Designing a nanobody against an IS110 family transposase

The surface covered here belongs to an IS110 family transposase, and takes in helices, strands and the loops beside them. The sequence shown may be just one domain of the protein.

Target: MKYYSGLDVSLKETFISIVDEKGKIVKEEVVASESDAIAKCLLDQDKRYEVIGIESGQLSISMCKELRSFGLPVVCVDARHMAAALDFFRN

Starting nanobody: EVQLQASGGGLVQAGGSLRLSCAASRSISNFLIMGWYRQAPGKQRELVASILDDGDLLYPDSVKGRFAISRDNAENTVYLQMNSLKPEDTAVYYCNTLTLSDERFWGQGTQVTVSS

Here is the predicted structure of the unmutated complex.
Amino acid sequence: MKYYSGLDVSLKETFISIVDEKGKIVKEEVVASESDAIAKCLLDQDKRYEVIGIESGQLSISMCKELRSFGLPVVCVDARHMAAALDFFRN
Amino acid sequence: EVQLQASGGGLVQAGGSLRLSCAASRSISNFLIMGWYRQAPGKQRELVASILDDGDLLYPDSVKGRFAISRDNAENTVYLQMNSLKPEDTAVYYCNTLTLSDERFWGQGTQVTVSS
């Protein structure tokens, strides 16, 4: 089963959504905007993520690099294109 | 309308290499994402490589370290270098794109067959 995640990173808190390959929301959670907190939430689900999208911004560049160091398939996408980009990756 | 022409498939022995090409009918500088997907008989289509307009790259674990996507803006072409090929890589390979206008386009598939 393939899963996808979207991250809405704010200065203090990050909203995490996880959906399955059919687009059904499996989980939503708010965590501190720190790479280890976000990674823990995602990895604790014991799911295989195909793509994890972060909306581009000042914090997203560094966060993307940090999350990749945990082995997560994270990409930065401009907010204007986020929905279309996730649909592209989902097939 | 964007036309994508994929080529470079063929028959190769396990351990071998192939390079796929995807030539675009318009400047690829207008593409947000270019990707390669594959589909084996009876299986769902799966992503094998993508490159974003900022140069970011994404590979699934099944091909990481073996496949490399690249682009040549002067030739309006995207490449997929496939090394250390395995029989499990046998599939029809498709290139596709998402433009900056959020439109999706697919190329024709090219068959890759890896024999043991």
């Amino acid at each position: 089963m393939k899963y996808y995640s979207g991250l809405d990173v704010s200065l203090k808190e990050t909203f995490i959504s996880i959906v399955d390959e059919k687009g059904k929301i499996v989980k939503e959670e708010v965590v501190a905007s720190e790479s280890d907190a976000i990674a823990k939430c995602l990895l604790d689900q014991d799911k295989r993520y195909e793509v994890i999208g972060i909306e581009s911004g000042q914090l997203s560049i560094s966060m993307c690099k940090e999350l990749r160091s945990f082995g997560l398939p994270v990409v930065c996408v401009d907010a204007r294109h986020m929905a279309a980009a996730l649909d592209f990756f989902r097939n | 309308e964007v036309q994508l022409q994929a080529s470079g498939g063929g028959l190769v022995q396990a351990g071998g290499s192939l390079r796929l090409s995807c030539a675009a009918s318009r400047s690829i500088s207008n593409f947000l994402i270019m990707g390669w997907y594959r589909q084996a008989p009876g299986k769902q289509r799966e992503l094998v490589a993508s490159i974003l307009d900022d140069g970011d790259l994404l590979y699934p674990d099944s091909v990481k370290g073996r496949f490399a996507i690249s682009r040549d803006n002067a030739e309006n072409t995207v490449y997929l270098q496939m090394n250390s090929l395995k029989p499990e890589d046998t599939a029809v390979y498709y290139c596709n794109t998402l433009t900056l206008s959020d439109e999706r386009f697919w190329g024709q598939g090219t068959q890759v067959t890896v024999s043991s």

All structures and binding effects here come from computation, not measurement. Residues are numbered sequentially along each chain, without an antibody numbering scheme. Mutations are always in the binder, and each candidate is built on and compared with the baseline, the best design so far. The first baseline is the starting nanobody, which has no reliable modelled position on the target.

Problem. Leu98→Tyr and Arg104→Tyr alter CDR3, where neither old residue has a known contact. Would you estimate that they strengthen, weaken or preserve binding?

Solution. They weaken it, by this estimate. The candidate has no dependable pose either, so contacts cannot say why.

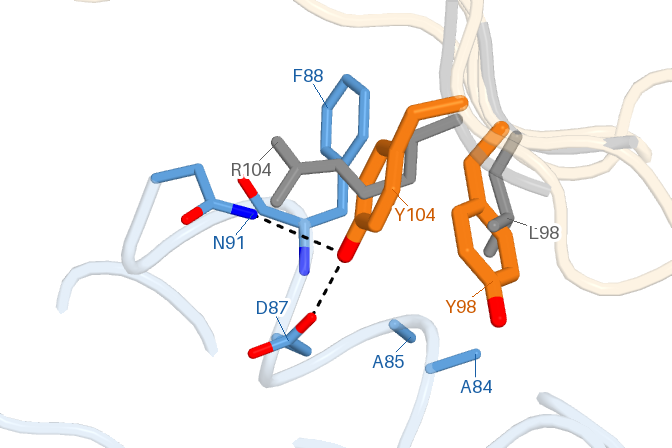
Leu98→Tyr and Arg104→Tyr near target Ala84, Phe88 and Asn91, with old side chains gray, new ones orange and target residues blue. Each close-up shows one of several predicted models, with close polar atoms joined by dashes; the text counts only contacts that most of the models share.

Problem. Would Leu52→Met in CDR2 and Asn96→Trp in CDR3, both at sites without established contacts, hurt the binder's grip?

Solution. Yes, predicted binding weakens. The placement remains uncertain, as does the cause.

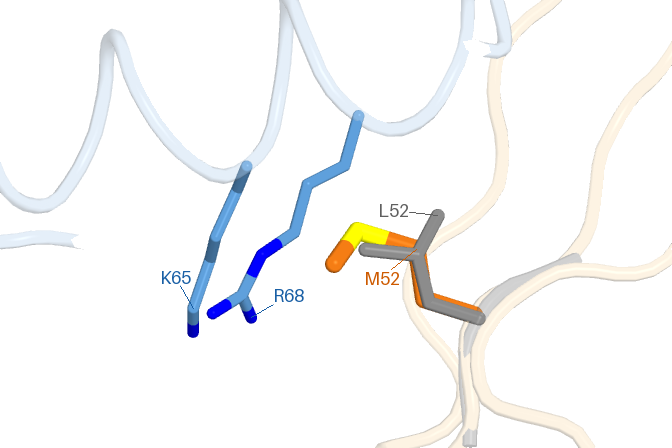
Leu52→Met near target Lys65 and Arg68, with the old binder laid onto the new pose.

Problem. Are Leu52→Gln and, in CDR3, Asp102→Glu tolerated without loss of affinity? Neither old residue has a known partner.

Solution. Yes, computed affinity is about the same. No clear interface emerges, and the baseline stays.

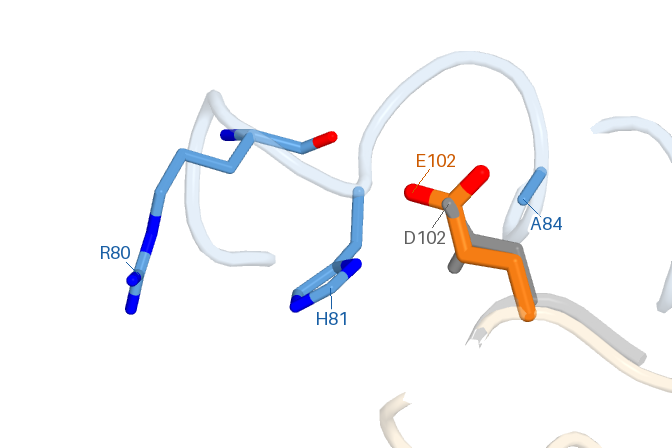
Asp102→Glu near target Arg80, His81 and Ala84.

Problem. Leu52→Gly and Leu58→Phe in CDR2 accompany Arg104→Tyr, again with no contacts to go on. For binding, is this an improvement or a regression?

Solution. A predicted regression, with no trustworthy pose to explain it.

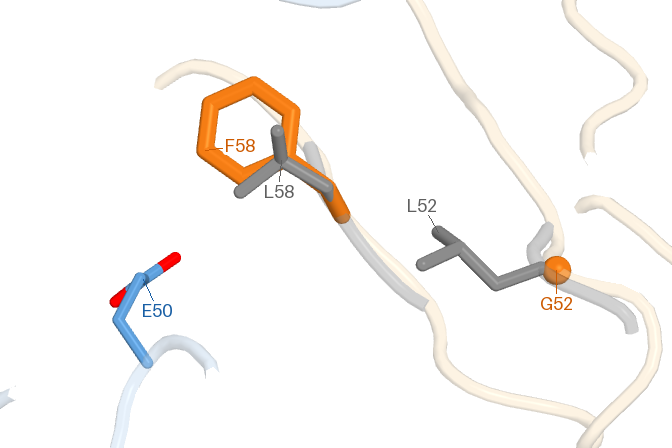
Leu52→Gly and Leu58→Phe near target Glu50, with the old binder laid onto the new pose.

Problem. Do Ile33→Pro in CDR1 and Leu100→Lys in CDR3, whose old contacts are unknown, strengthen, weaken or preserve binding?

Solution. They are estimated to weaken it. Proline could distort CDR1, but the binder is still unplaced and this is only a guess.

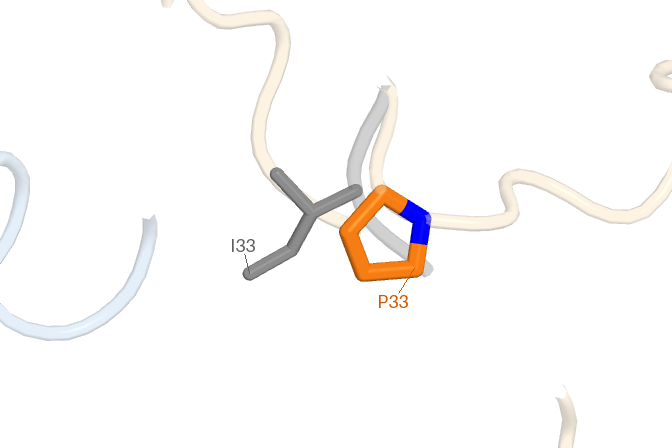
Ile33→Pro, with the old binder laid onto the new pose and no target residue close enough to draw.

Problem. Asp56→Phe in CDR2 and Asn96→Ile replace polar residues of unknown role with hydrophobic ones. Would they hurt the grip?

Solution. No, predicted binding improves greatly, and this becomes the baseline. A definite pose appears, with Phe56 against target Arg68 and Pro73, and Ile96 against target Phe88. An aromatic ring can lie along both a proline ring and an arginine side chain, which may help anchor CDR2. This candidate alone cannot divide the credit between the mutations.

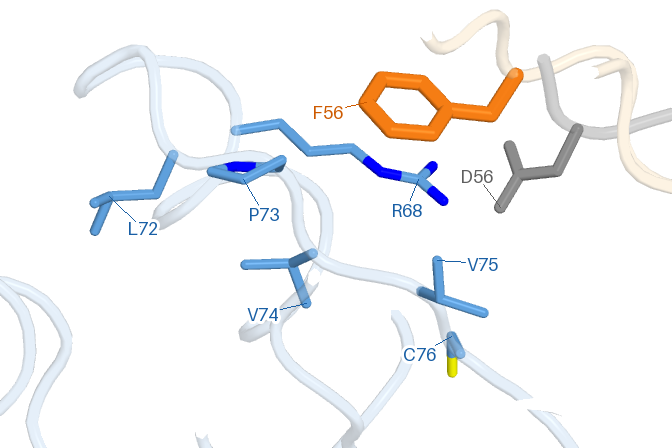
Asp56→Phe near target Arg68, Pro73 and Val75.

Problem. Binder Leu52 rests on target Val75, and binder Arg104 on target Phe88. Are Leu52→Trp and Arg104→Gln tolerated without loss of affinity?

Solution. Yes, predicted affinity is essentially unchanged, so the baseline stays. Trp52 spreads across target Val75, Val77, Ala85 and Phe89, while Gln104 hydrogen-bonds to target Asn91. Binder Tyr37 gains a hydrogen bond to the target's Phe88 backbone, but binder Ile33 loses touch with target Phe89. Added contacts do not guarantee a better prediction.

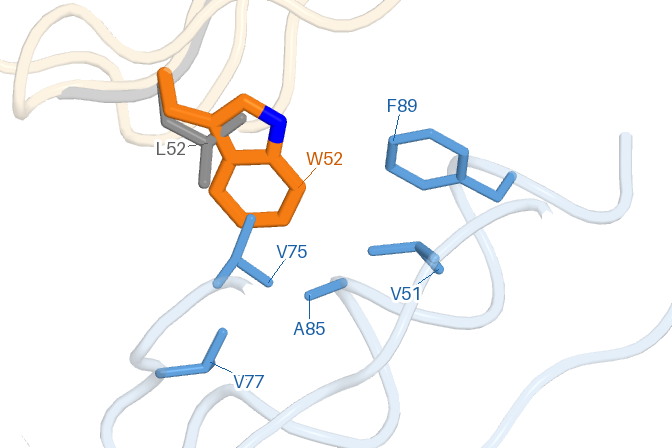
Leu52→Trp near target Val75, Val77, Ala85 and Phe89.

Problem. Binder Phe56 lies against target Arg68 and Pro73, and binder Leu58 against target Pro73 and Phe89. Are Phe56→Thr and Leu58→Phe together an improvement or a regression?

Solution. A large predicted regression, and the pose is no longer reliable. Threonine probably cannot cover what the ring covered, though Phe58 may also crowd its neighbors.

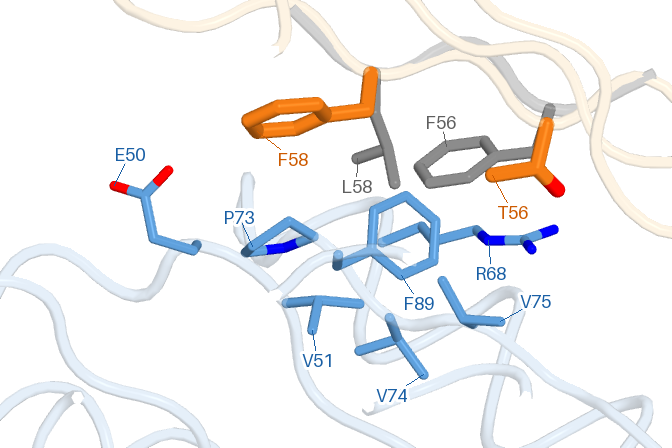
Phe56→Thr and Leu58→Phe near target Arg68, Pro73 and Phe89, with the candidate laid onto the baseline's pose.

Problem. Binder Ser50, in CDR2, grazes target Phe88 and Phe89, and binder Leu100 grazes target His81. What is your estimate for binding with Ser50→Ala, Leu100→Gln and, at the Arg68 and Pro73 contact, Phe56→Glu?

Solution. Much weaker, by this estimate, with no settled pose. Glutamate could in principle pair with target Arg68, but charge seems a poor substitute for the ring's packing. The other mutations may contribute.

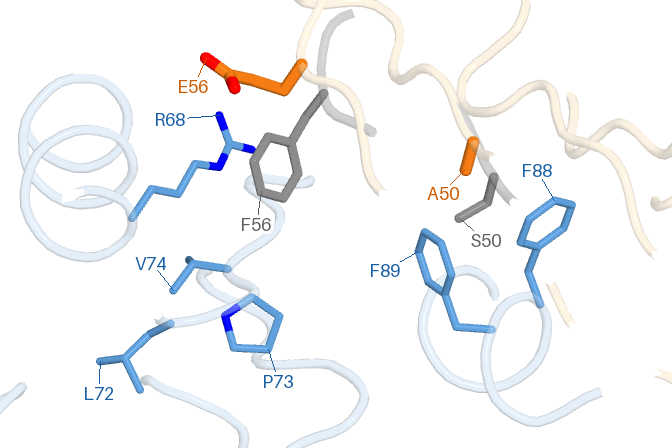
Ser50→Ala and Phe56→Glu near target Arg68, Pro73, Phe88 and Phe89.

Problem. Phe56→Ala and Leu58→Asp change the binder residues flanking target Pro73. Would the grip suffer?

Solution. Yes, severely in the model, and the placement becomes uncertain. Alanine probably leaves a gap, while aspartate would bring charge beside the nonpolar target Phe89.

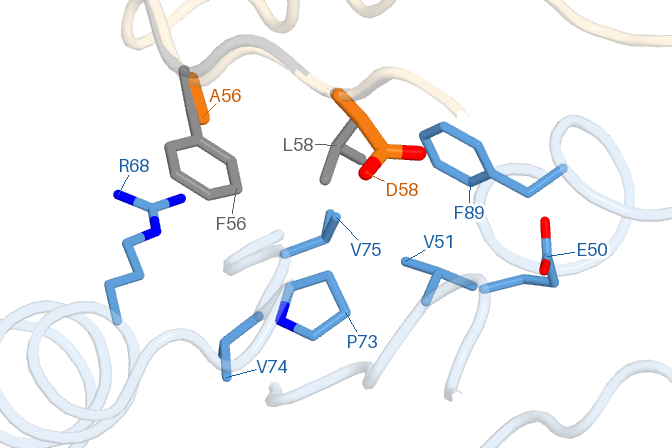
Phe56→Ala and Leu58→Asp near target Arg68, Pro73 and Phe89, with the candidate laid onto the baseline's pose.

Problem. Leu58→Ile reshapes the contact with target Pro73 and Phe89, and Ile96→Asn restores the original residue beside target Phe88. Is the pair tolerated?

Solution. Yes, with predicted affinity about level, and the baseline stays. Ile58 keeps only the Phe89 contact, and Asn96 still meets Phe88. Binder Leu47 leaves that ring, while binder Tyr37 bonds to its backbone and touches target Asn91. Since the pose survives without Ile96, Phe56 is the likelier source of the earlier leap.

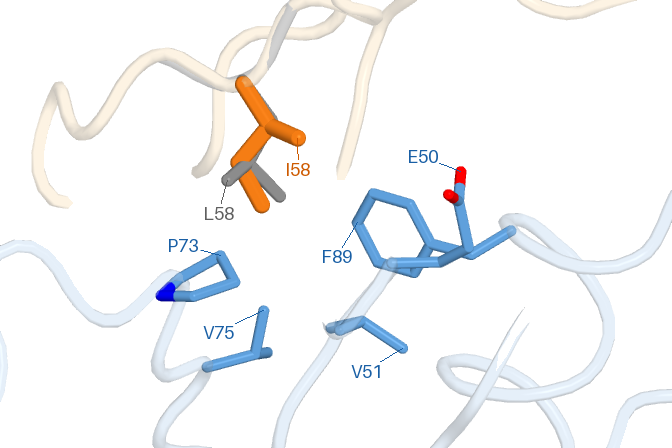
Leu58→Ile near target Val51, Pro73 and Phe89.

Problem. Binder Ile33 nestles against target Ala85, Phe88 and Phe89, and binder Leu52 against target Val75. Do Ile33→Tyr and Leu52→Pro make an improvement or a regression?

Solution. A steep regression in predicted binding, with no credible pose. Tyrosine may be too bulky here, or proline may disrupt the CDR2 backbone.

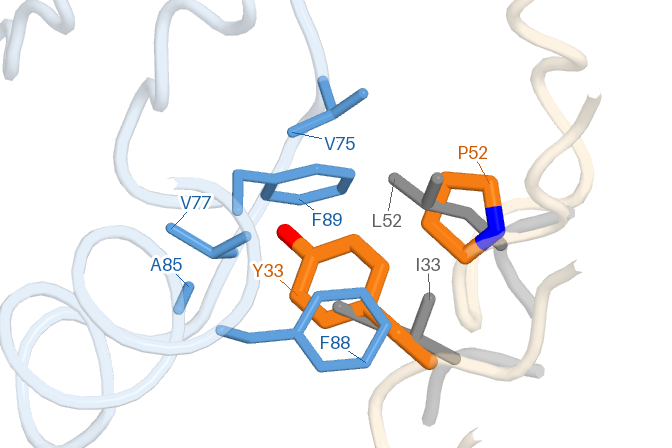
Ile33→Tyr and Leu52→Pro near target Val75, Ala85, Phe88 and Phe89.

Problem. Ser50→Gly trims a light contact with target Phe88 and Phe89, and Phe56→Asp returns the original residue to the site by target Arg68 and Pro73. Is binding strengthened, weakened or preserved?

Solution. Greatly weakened, by this estimate. The pose loses definition although Ile96 remains, which again points to Phe56, with the caveat that Gly50 could also matter.

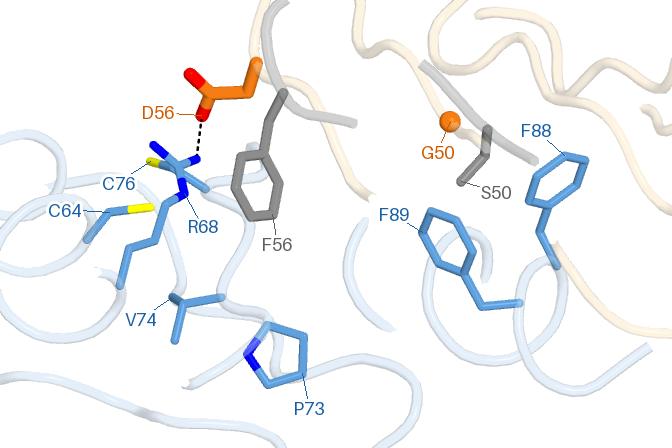
Ser50→Gly and Phe56→Asp near target Arg68, Pro73, Phe88 and Phe89.

Problem. Binder Gly35, in CDR1, just brushes target Phe88, and binder Leu98 sits on target Ala84, Ala85 and Phe88. Would Gly35→Tyr and Leu98→Phe hurt the grip?

Solution. Yes, predicted binding falls sharply and no firm pose remains. The target helix is already close to both positions, so there may be no room for one or both rings.

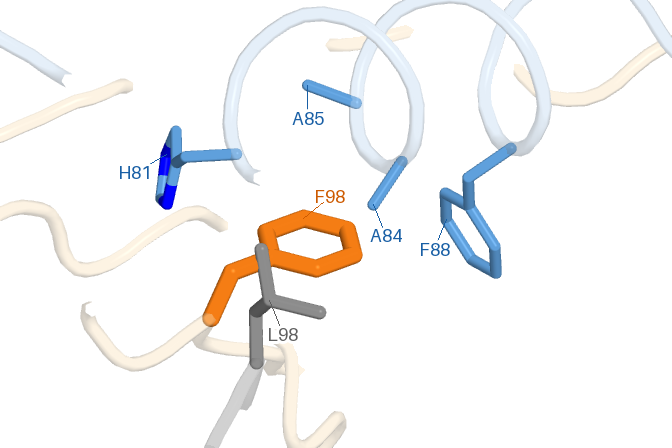
Leu98→Phe near target Ala84, Ala85 and Phe88.

Problem. Binder Asp54, in CDR2, forms a salt bridge with target Arg68, which Phe56 also touches. Are Asp54→Gly and Phe56→Pro tolerated?

Solution. No, much of the computed affinity is lost, along with a dependable pose. Both the charge and the ring that met Arg68 are gone, and their effects cannot be separated.

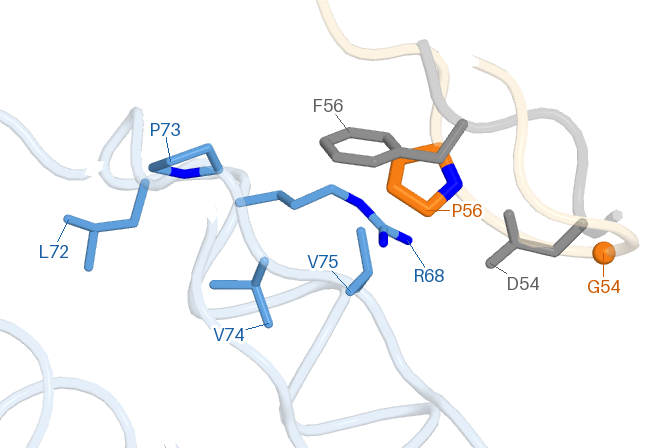
Asp54→Gly and Phe56→Pro near target Arg68, Pro73 and Val75.

Problem. Leu58→Ile, at target Pro73 and Phe89, is now paired with Arg104→Gln, at target Phe88. Is this an improvement or a regression?

Solution. A predicted improvement, and both mutations enter the baseline. Ile58 keeps both contacts, and Gln104 hydrogen-bonds to target Asn91. Binder Tyr37 rests on Asn91 and bonds to the target backbone at Phe88 and Asn91, while binder Leu47 leaves Phe88. These polar contacts may secure the end of the helix. Each mutation earlier appeared in a neutral pair, so neither earns sole credit.

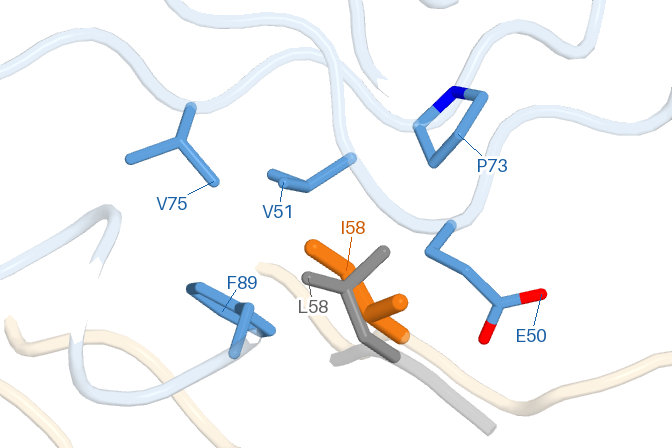
Leu58→Ile near target Val51, Pro73 and Phe89.

Problem. Binder Asp102 hydrogen-bonds to target His81 and touches Ala84, while Phe56 still covers target Arg68 and Pro73. How would you estimate binding with Phe56→Val and Asp102→Val?

Solution. Far weaker, by this estimate, and the pose is uncertain. Valine's side chain cannot hydrogen-bond at 102, and its hydrophobicity may not make up for its small size at 56.

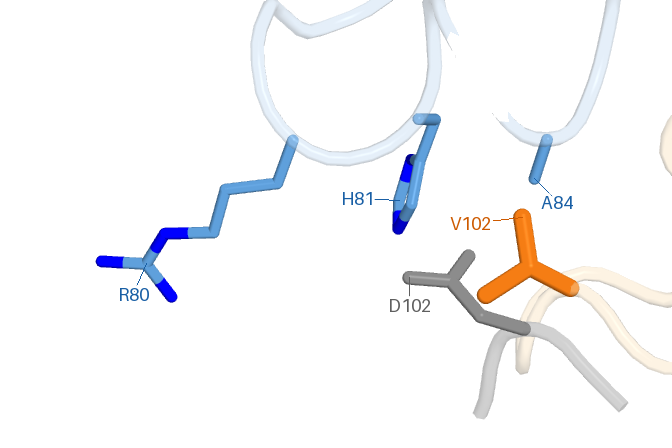
Asp102→Val near target Arg80, His81 and Ala84.

Problem. Binder Leu52 touches target Val75, Leu57 in CDR2 has no lasting contact, and Asp102 meets target His81 and Ala84. Would Leu52→Trp, Leu57→Arg and Asp102→Asn hurt the grip?

Solution. No, predicted binding improves, and all are kept. Trp52 spans target Val51, Val75, Val77, Ala85 and Phe89, plausibly filling the space between strands and helix. Asn102 retains the old contacts and adds a hydrogen bond to the target's Arg80 backbone, which an amide can donate and a carboxylate cannot. Arg57 finds no steady partner. Binder Leu47 regains target Phe88 and binder Phe56 reaches target Val75, while binder Ile33 loses target Phe89. Trp52 was earlier part of a neutral pair, so the gain belongs to the set.

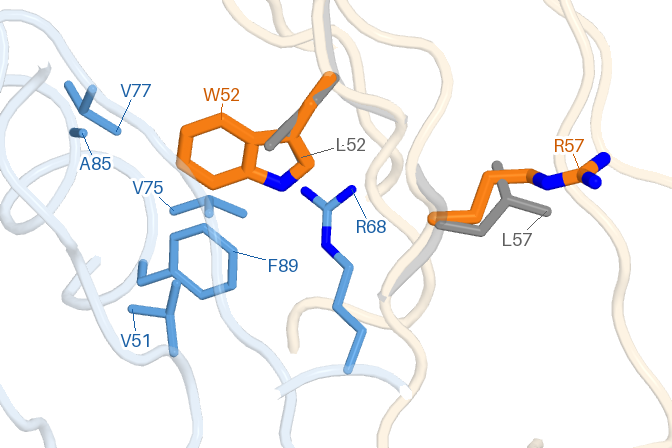
Leu52→Trp and Leu57→Arg near target Val51, Val75, Val77, Ala85 and Phe89.

This candidate is the best overall, with a confidently modelled interface and far better predicted binding than the start. It carries Leu52→Trp, Asp56→Phe, Leu57→Arg, Leu58→Ile, Asn96→Ile, Asp102→Asn and Arg104→Gln.

Final nanobody: EVQLQASGGGLVQAGGSLRLSCAASRSISNFLIMGWYRQAPGKQRELVASIWDDGFRIYPDSVKGRFAISRDNAENTVYLQMNSLKPEDTAVYYCITLTLSNEQFWGQGTQVTVSS

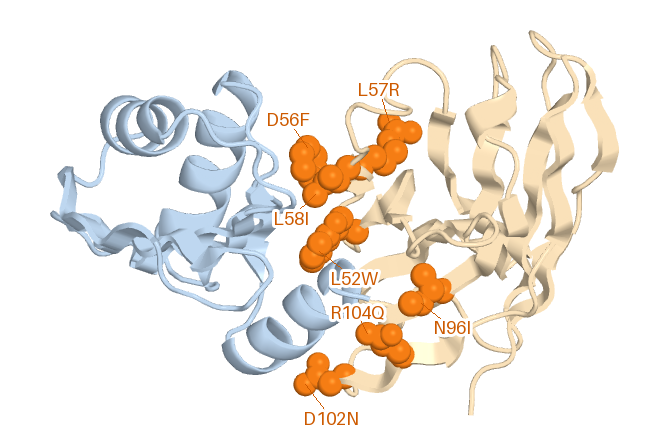
The final complex, with the target pale blue, the binder pale orange and side chains that differ from the start as orange spheres.

The predictions favor a hydrophobic center. Most consistently, they favor phenylalanine at binder position 56, against target Arg68 and Pro73. Tryptophan at 52 and isoleucine at 58 extend this cover over the target's strand valines and Phe89. Aliphatic side chains at binder positions 33, 47 and 98 surround target Phe88, while 96 accepts isoleucine or asparagine.

At the rim, the favored design is polar. Binder Asp54 and Asp61 pair with target Arg68 and Arg48, Asn102 bonds to target Arg80 and His81, and Tyr37 and Gln104 hold the region around target Asn91. That residue ends the sequence shown, so its contacts could differ in a longer protein.

The predictions argue against small, polar or acidic replacements at 56, added rings at 33, 35 or 98, proline in CDR1 or CDR2, and aspartate or phenylalanine at 58. Each of these comes from candidates with several mutations, and the warning at 56 has the most support.